Substitutions in an antibody Fv against dTDP-4-dehydrorhamnose 3,5-epimerase

The target, dTDP-4-dehydrorhamnose 3,5-epimerase from Actinomycetes: MPFPAHGSSPTQHADARGVFFEWFTDREFTGLAGHRFDLRQANCSVSGAGVLRGLHFAQLPPGQAKYVTCVSGSVFDVVVDIRVGSPTYGRWDAVLLDARDRRSVYLAAGLAHGFVALQDDSTVMYLCSAEYDPQREHTISATDPAIGIDWPDDHPLVVSERDRDAPTLAEVRAAGLLPAWDQT

The starting Fv: VH: QVQLVQSGGGVVQPRRSLRLSCAASGFTFSDYDMHWVRQAPGKGLEWVAVIYSGGYTTYYADSVKGRFTVSRDNSKNTLYLQMNSLRAEDTSVYYCARGASGKFLFSLYESYLDTWGQGTLVTVSS VL: QPVLTQPPSASGSPGQRVTISCSGSSSKIAKRAINWYQQLPGTAPKLLIYSNNKRPSGVPDRFSGSKSGTSASLAISGLQSEDEAVYYCAAAEITSTEYIVFGGGTKLTVL

The starting site had three parts. CDR-H1 and CDR-H2 met a charged stretch of the target from Asp98 to Arg103. CDR-H3 lay against the N-terminal segment and the strands carrying Phe76, Asp93, Val95 and Leu96, while basic residues of CDR-L1 faced Asp150 and Asp153. Antibody residues are marked VH or VL and numbered sequentially along each chain; unmarked residues are the target's. All structures and changes in binding were predicted, and none was measured. Each step was compared with the working design, the best up to that point.

1. VH p.Gly55Lys was predicted to impair binding severely and was dropped. The glycine in CDR-H2 had only grazed Asp101, and the variant could not be placed reliably on the target. A lysine might seem a natural partner for that aspartate, but Arg100 and Arg103 were also nearby, and the loop may have needed a backbone conformation that glycine adopts most easily.

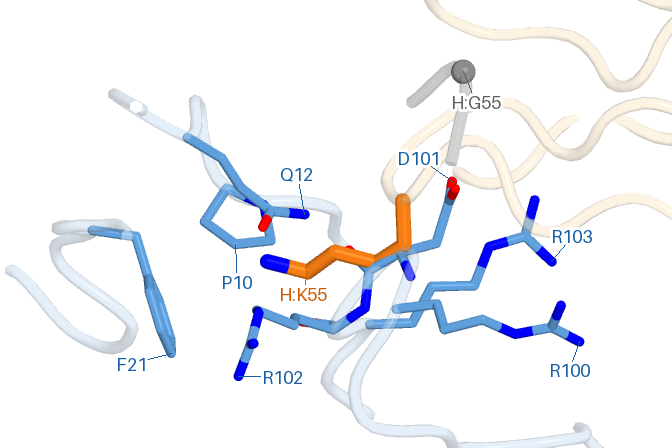
VH p.Gly55Lys laid onto the earlier pose, with the old residue gray, the new one orange, and target residues including Arg100, Asp101 and Arg103 blue. Here and below, any dashes link polar atoms that lie close in one sampled model; the discussion ignores those that don't recur across predictions.

2. VH p.Asp33Ala + VH p.Ser53Tyr + VH p.Leu105Met made the Fv much less likely to bind, by the model, and the set was discarded. Arg103 had been held by a salt bridge from VH Asp33 and a hydrogen bond from VH Ser53, while VH Leu105 rested on Phe3 and Ala5. No dependable complex emerged. Replacing both polar partners of the arginine was a plausible cause, though the three effects could not be separated.

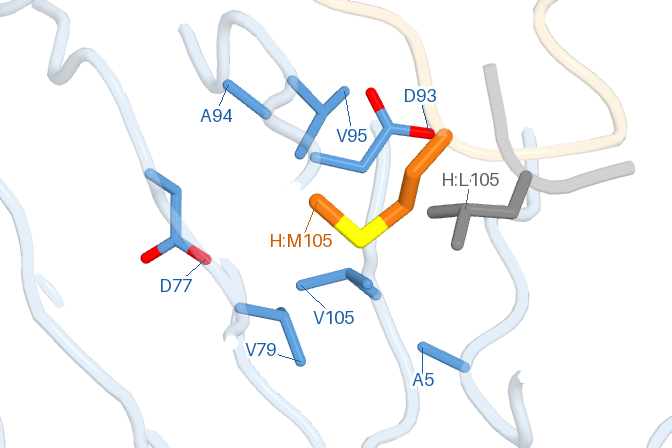
VH p.Leu105Met with target Ala5, Val79, Asp93 and Val95.

3. For VH p.Lys103Phe, the predicted effect was strongly negative, so the lysine stayed. This CDR-H3 residue had brushed Gly7 and Leu32. The phenylalanine lay against Gly7, and VH Ser107 gained a backbone hydrogen bond to Asp93. These contacts did not explain the decline.

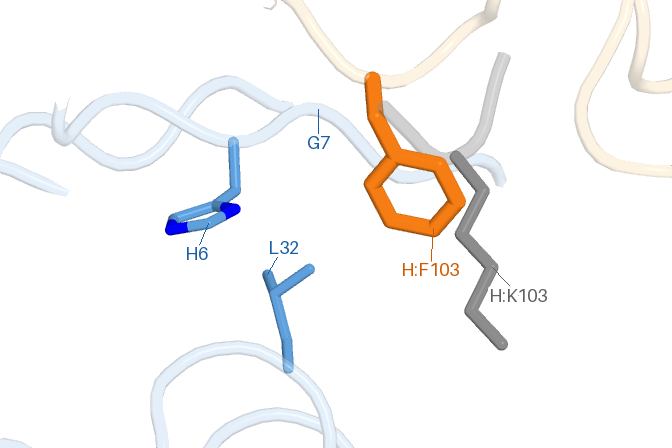
VH p.Lys103Phe with target His6, Gly7 and Leu32.

4. VH p.Ser53Glu + VL p.Lys28Thr was expected to give a much weaker binder and was not kept. The glutamate replaced the serine's hydrogen bond to Arg103 with a salt bridge and also bonded to Ser9, but it brought negative charge close to Asp101. The threonine gave up the lysine's salt bridge to Asp153. Either the repulsion or the lost ion pair could have outweighed the gains.

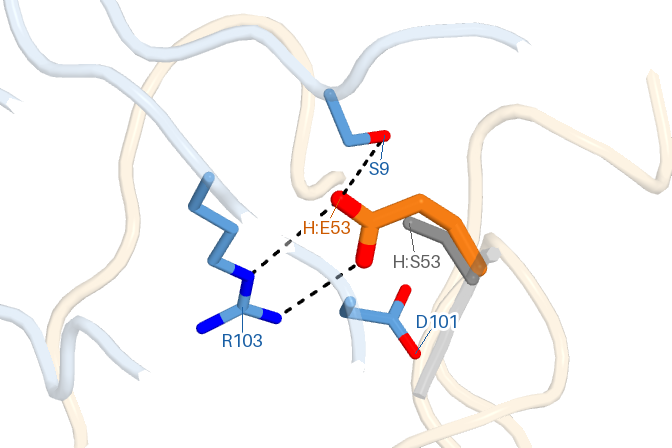
VH p.Ser53Glu with target Ser9, Asp101 and Arg103.

5. VH p.Asp33Gly was predicted to impair binding greatly, and the aspartate was retained. Without the CDR-H1 carboxylate that paired with Arg103, the model found no convincing binding mode. This single substitution suggested that the salt bridge was an anchor, although glycine could also have loosened the loop.

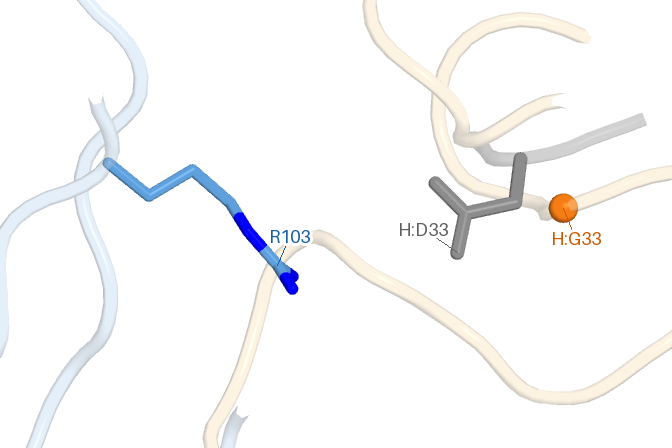
VH p.Asp33Gly with target Arg103.

6. VH p.Tyr52Trp + VL p.Lys31Arg was predicted to improve binding and became the working design. The larger indole kept the tyrosine's contacts with Asp101 and Arg103 and extended to Leu96, which VH Tyr59 ceased to touch. The arginine traded the lysine's contact with Asp150 for packing against Gly148 and a hydrogen bond to its backbone. VL Lys54 also no longer sat near the like charge of Arg91. Broader aromatic cover and less repulsion may both have helped, but neither substitution was tested alone.

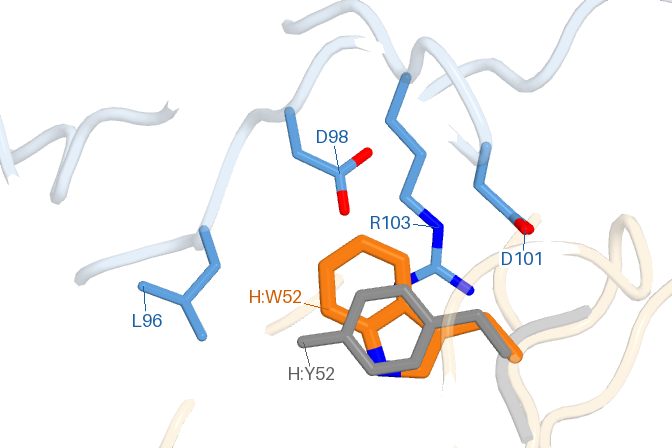
VH p.Tyr52Trp with target Leu96, Asp98, Asp101 and Arg103.

7. With VH p.Ser107Phe, the Fv was far less likely to bind, by the model, and the working design stood. The serine had hydrogen-bonded to Asp93. The phenylalanine spread over Val79 to Asp81 and Arg91 to Asp93, and the Fv shifted, adding CDR-H3 contacts along Gly7 to Ser9. However, VH Ser53 lost its bond to Arg103, and VH Tyr56 lost its contact with Gln12 and its backbone bond to Asp101. In this background, seating the ring apparently came at the expense of CDR-H2.

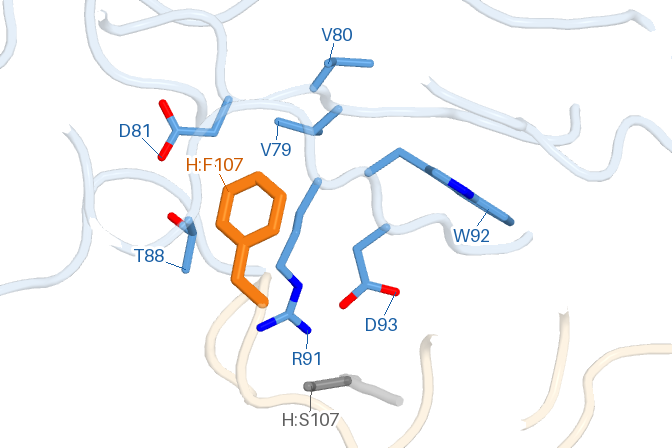
VH p.Ser107Phe, the old binder laid onto the new pose, with target Val79, Arg91, Trp92 and Asp93.

8. The predicted effect of VH p.Gly54Ala + VH p.Phe106Tyr + VL p.Lys28Asp was strongly negative, and none was carried forward. VH Gly54 had bonded to Asp101 through its backbone, VH Phe106 had lain against Gly7, Ser8, Val95 and Arg103, and VL Lys28 had skimmed Asp150, Trp151 and Asp153. With no trustworthy structure for the variant, a crowded turn, a buried hydroxyl and repulsion between acids all remained possible causes.

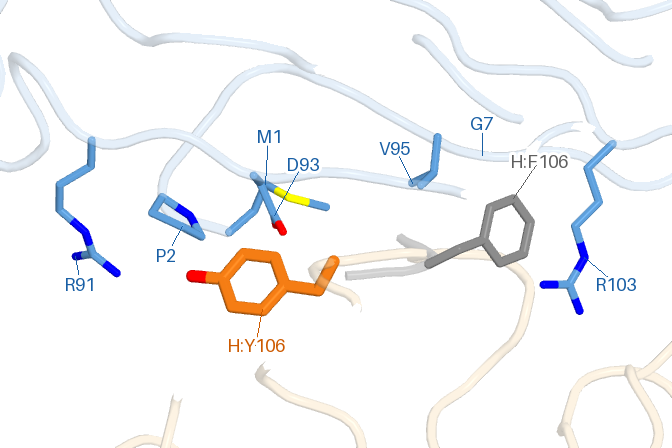
VH p.Phe106Tyr laid onto the earlier pose, with target Gly7, Asp93, Val95 and Arg103.

9. VH p.Lys103Phe, tried again, was expected to give a stronger binder and was adopted. Where the lysine had only glanced off Gly7, Ser8 and Leu32, the ring settled against Phe3, Arg91 and Asp93. Neighbouring VH Phe104 picked up Phe3, Ala5 and Val95, although VL Ile94 lost Leu96. The added nonpolar packing probably helped. Only the two substitutions of step 6 distinguished this variant from that of step 3, so the ring's predicted value depended on residues outside its own loop.

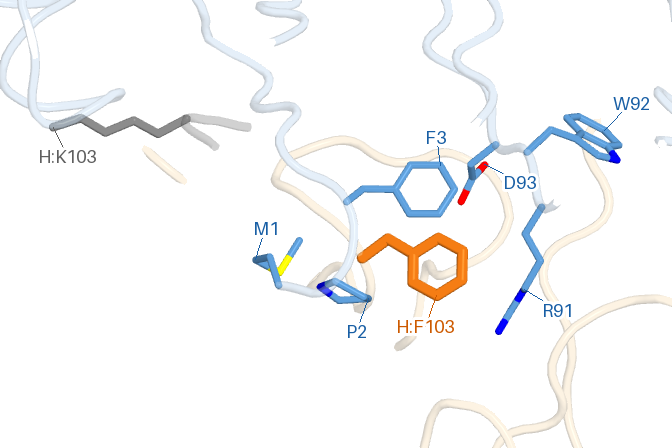
VH p.Lys103Phe, the old binder laid onto the new pose, with target Phe3, Arg91 and Asp93.

10. VH p.Phe106Leu + VH p.Leu113Phe was predicted to impair binding sharply and was set aside. VH Phe106 had covered Gly7 to Ser9 and Arg103, whereas the smaller leucine scarcely reached Asp93. VH Phe103 also lost its new packing, so CDR-H3 seemed less well seated. Neither residue at VH 113 made lasting contact with the target, though an indirect effect was possible.

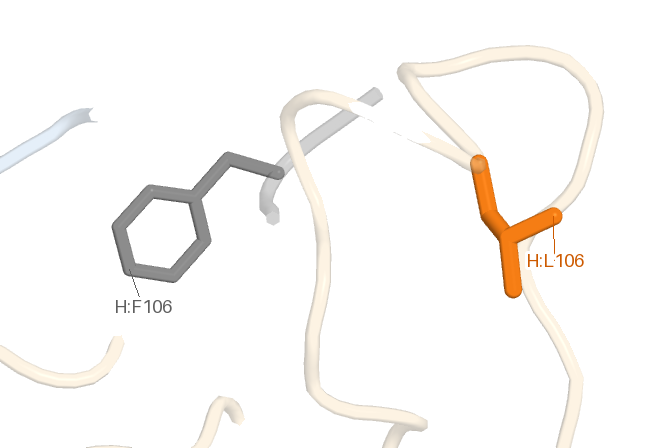
VH p.Phe106Leu, the old binder laid onto the new pose, with no target residue near enough to draw.

11. VH p.Thr57Ser + VH p.Ser107Leu + VH p.Glu110Gly was expected to yield a far weaker binder and was rejected. VH Ser57 preserved the threonine's bonds to Asp98 and Asp101. VH Leu107 leaned on Trp92 and bonded to Asp93 through its backbone, while VH Gly110 gave up the glutamate's light contact with Arg91 and Asp93. The Fv moved, and VH Phe103 came off Phe3, Arg91 and Asp93, which pointed tentatively to the CDR-H3 changes.

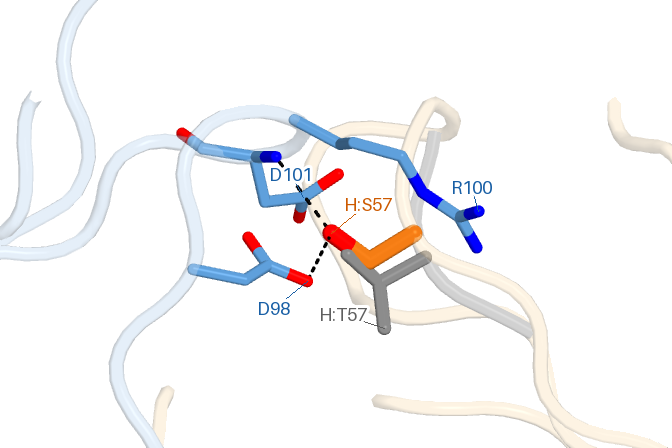
VH p.Thr57Ser with target Asp98, Arg100 and Asp101.

12. VH p.Gly54Thr + VH p.Phe106Leu + VL p.Arg32Leu left the Fv much less likely to bind, by the model, and the working design was unchanged. All three parts of the site were involved: the turn bonded to Asp101, the ring against Gly7 to Ser9 and Arg103, and the salt bridge from VL Arg32 to Asp150. Leucine cannot supply that charge, and a branched threonine may have strained the turn, but the modelled complex was too uncertain to tell.

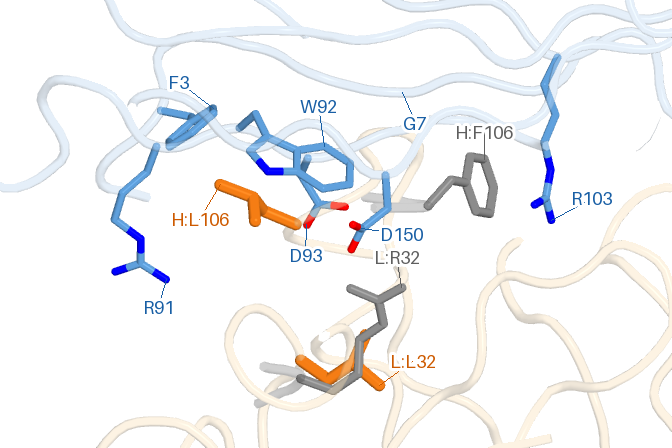
VH p.Phe106Leu + VL p.Arg32Leu laid onto the earlier pose, with target Gly7, Trp92, Arg103 and Asp150.

13. For VH p.Phe106Leu + VH p.Ser107Phe + VL p.Glu93Phe, the predicted effect was positive, and all three entered the working design. In a shifted pose, VH Leu106 left the phenylalanine's old site for Ala5, His6, Val79, Asp93 and Val95. VH Phe107 reached beyond the serine's contact with Asp93 to Pro4, Val79 to Asp81 and Trp92. Main-chain hydrogen bonds joined VH Leu106 to Ala5 and VH Gly102 to Ser9, much as in paired strands, while VH Phe103 moved to His6 and Leu32. Unlike in step 7, the CDR-H2 contacts survived. The two adjacent substitutions may have needed each other, although the background had also changed and VL Phe93, without any persistent target contact, could have acted indirectly.

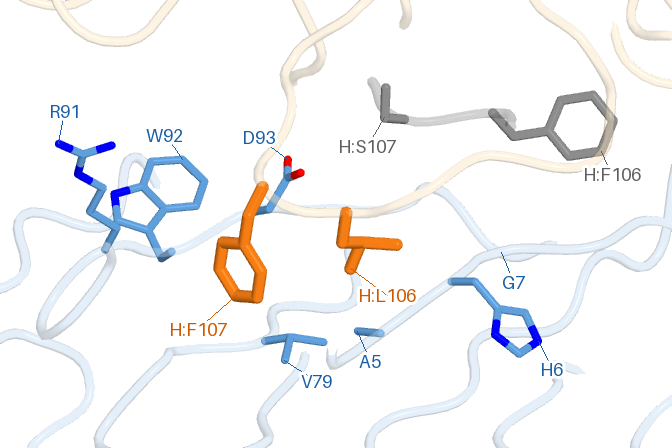
VH p.Phe106Leu + VH p.Ser107Phe, the old binder laid onto the new pose, with target Ala5, His6, Val79, Trp92 and Asp93.

14. VH p.Phe103Arg was predicted to impair binding, so the phenylalanine remained. The arginine kept the contact with Leu32 and formed a salt bridge with Glu28, but no longer lay against His6. VH Gly102 lost its bonds to Ser9, and VH Leu105 lost Phe3, which VH Phe107 now touched. The new ion pair apparently did not repay the disturbance along the loop.

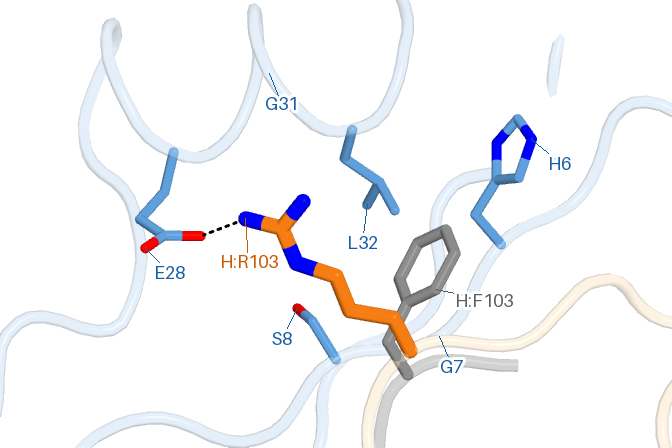
VH p.Phe103Arg with target His6, Glu28 and Leu32.

15. With VH p.Thr57Leu + VH p.Leu106Val + VL p.Ile94Leu, a much weaker binder was expected, and the set was dropped. No reliable pose was obtained. Leucine at VH 57 lacked the hydroxyl that had bonded to Asp98 and the Asp101 backbone. The shorter valine may have underfilled the space by Val79 and Val95, and altered branching at VL 94 may have fitted Phe76 and Leu96 less well.

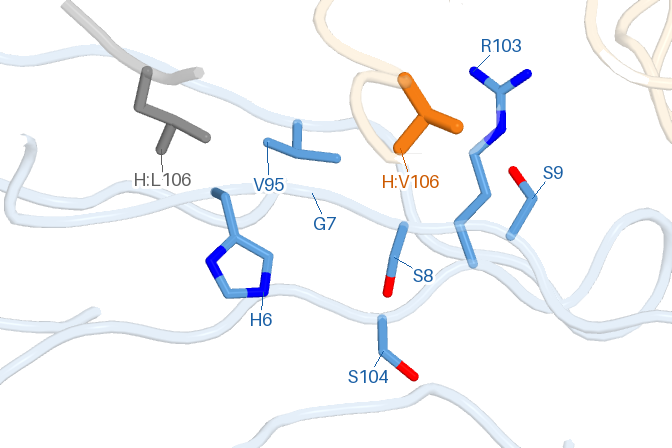
VH p.Leu106Val laid onto the earlier pose, with target His6, Gly7, Val95 and Arg103.

16. VH p.Asp33Ser + VH p.Leu106Tyr had a strongly negative predicted effect and was not adopted. The serine lost the salt bridge to Arg103, and in the shifted complex VH Ser53 also let go of that arginine. The tyrosine lay on Pro2 and Phe3, away from the leucine's site and without its bond to Ala5, and VH Gly102 no longer bonded to Ser9. The lost charge echoed step 5, though the tyrosine's bulk may also have contributed.

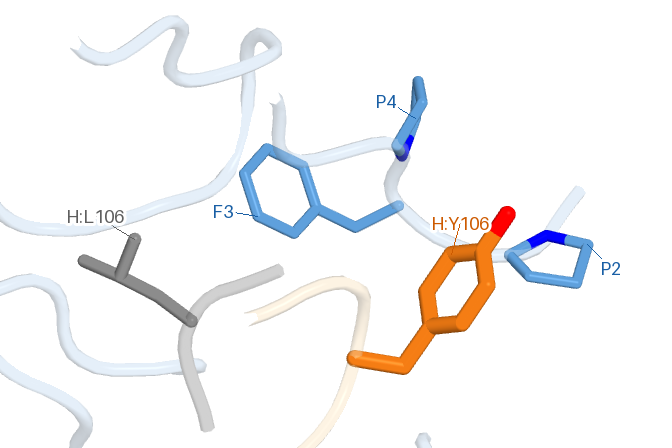
VH p.Leu106Tyr, the old binder laid onto the new pose, with target Pro2, Phe3 and Pro4.

The best design was that of step 13, expected to be a much stronger binder than the starting Fv, with a confidently modelled interface. It carried VH p.Tyr52Trp + VH p.Lys103Phe + VH p.Phe106Leu + VH p.Ser107Phe + VL p.Lys31Arg + VL p.Glu93Phe.

Its sequence: VH: QVQLVQSGGGVVQPRRSLRLSCAASGFTFSDYDMHWVRQAPGKGLEWVAVIWSGGYTTYYADSVKGRFTVSRDNSKNTLYLQMNSLRAEDTSVYYCARGASGFFLLFLYESYLDTWGQGTLVTVSS VL: QPVLTQPPSASGSPGQRVTISCSGSSSKIARRAINWYQQLPGTAPKLLIYSNNKRPSGVPDRFSGSKSGTSASLAISGLQSEDEAVYYCAAAFITSTEYIVFGGGTKLTVL

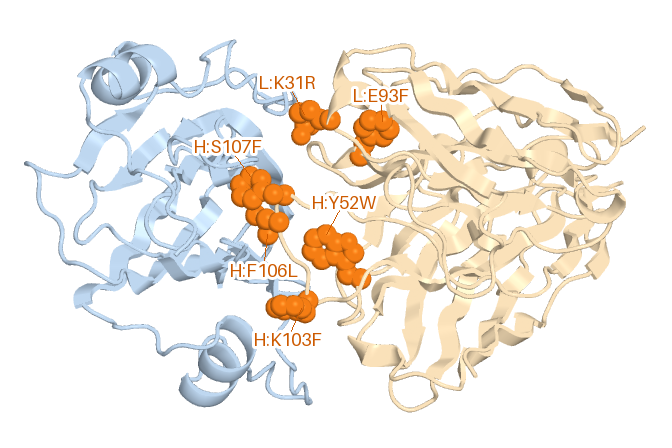
The whole final complex, with the target pale blue, the Fv pale orange and the side chains that differ from the start as orange spheres.

At the target's charged stretch, the predictions favored a precise polar fit: VH Asp33 and VH Ser53 on Arg103, a hydroxyl at VH 57 for Asp98 and Asp101, glycines at VH 54 and 55, and a broad aromatic at VH 52 reaching Leu96. In CDR-H3 they favored a backbone paired with Ala5, Gly7 and Ser9 and carrying nonpolar side chains, with phenylalanine at VH 103 and with leucine and phenylalanine together at VH 106 and 107, over Val79, Trp92 and Val95. The favored light chain offered basic residues to Asp150 and VL Ile94 to Phe76 and Leu96, though no VL substitution was tested alone.

The predictions argued against removing the acid at VH 33, enlarging the CDR-H2 glycines and, less certainly, placing another acid near Asp101 or Asp150. Extra contacts that displaced existing hydrogen bonds were often a poor trade, and a CDR-H3 substitution disfavored in one background could be favored in another.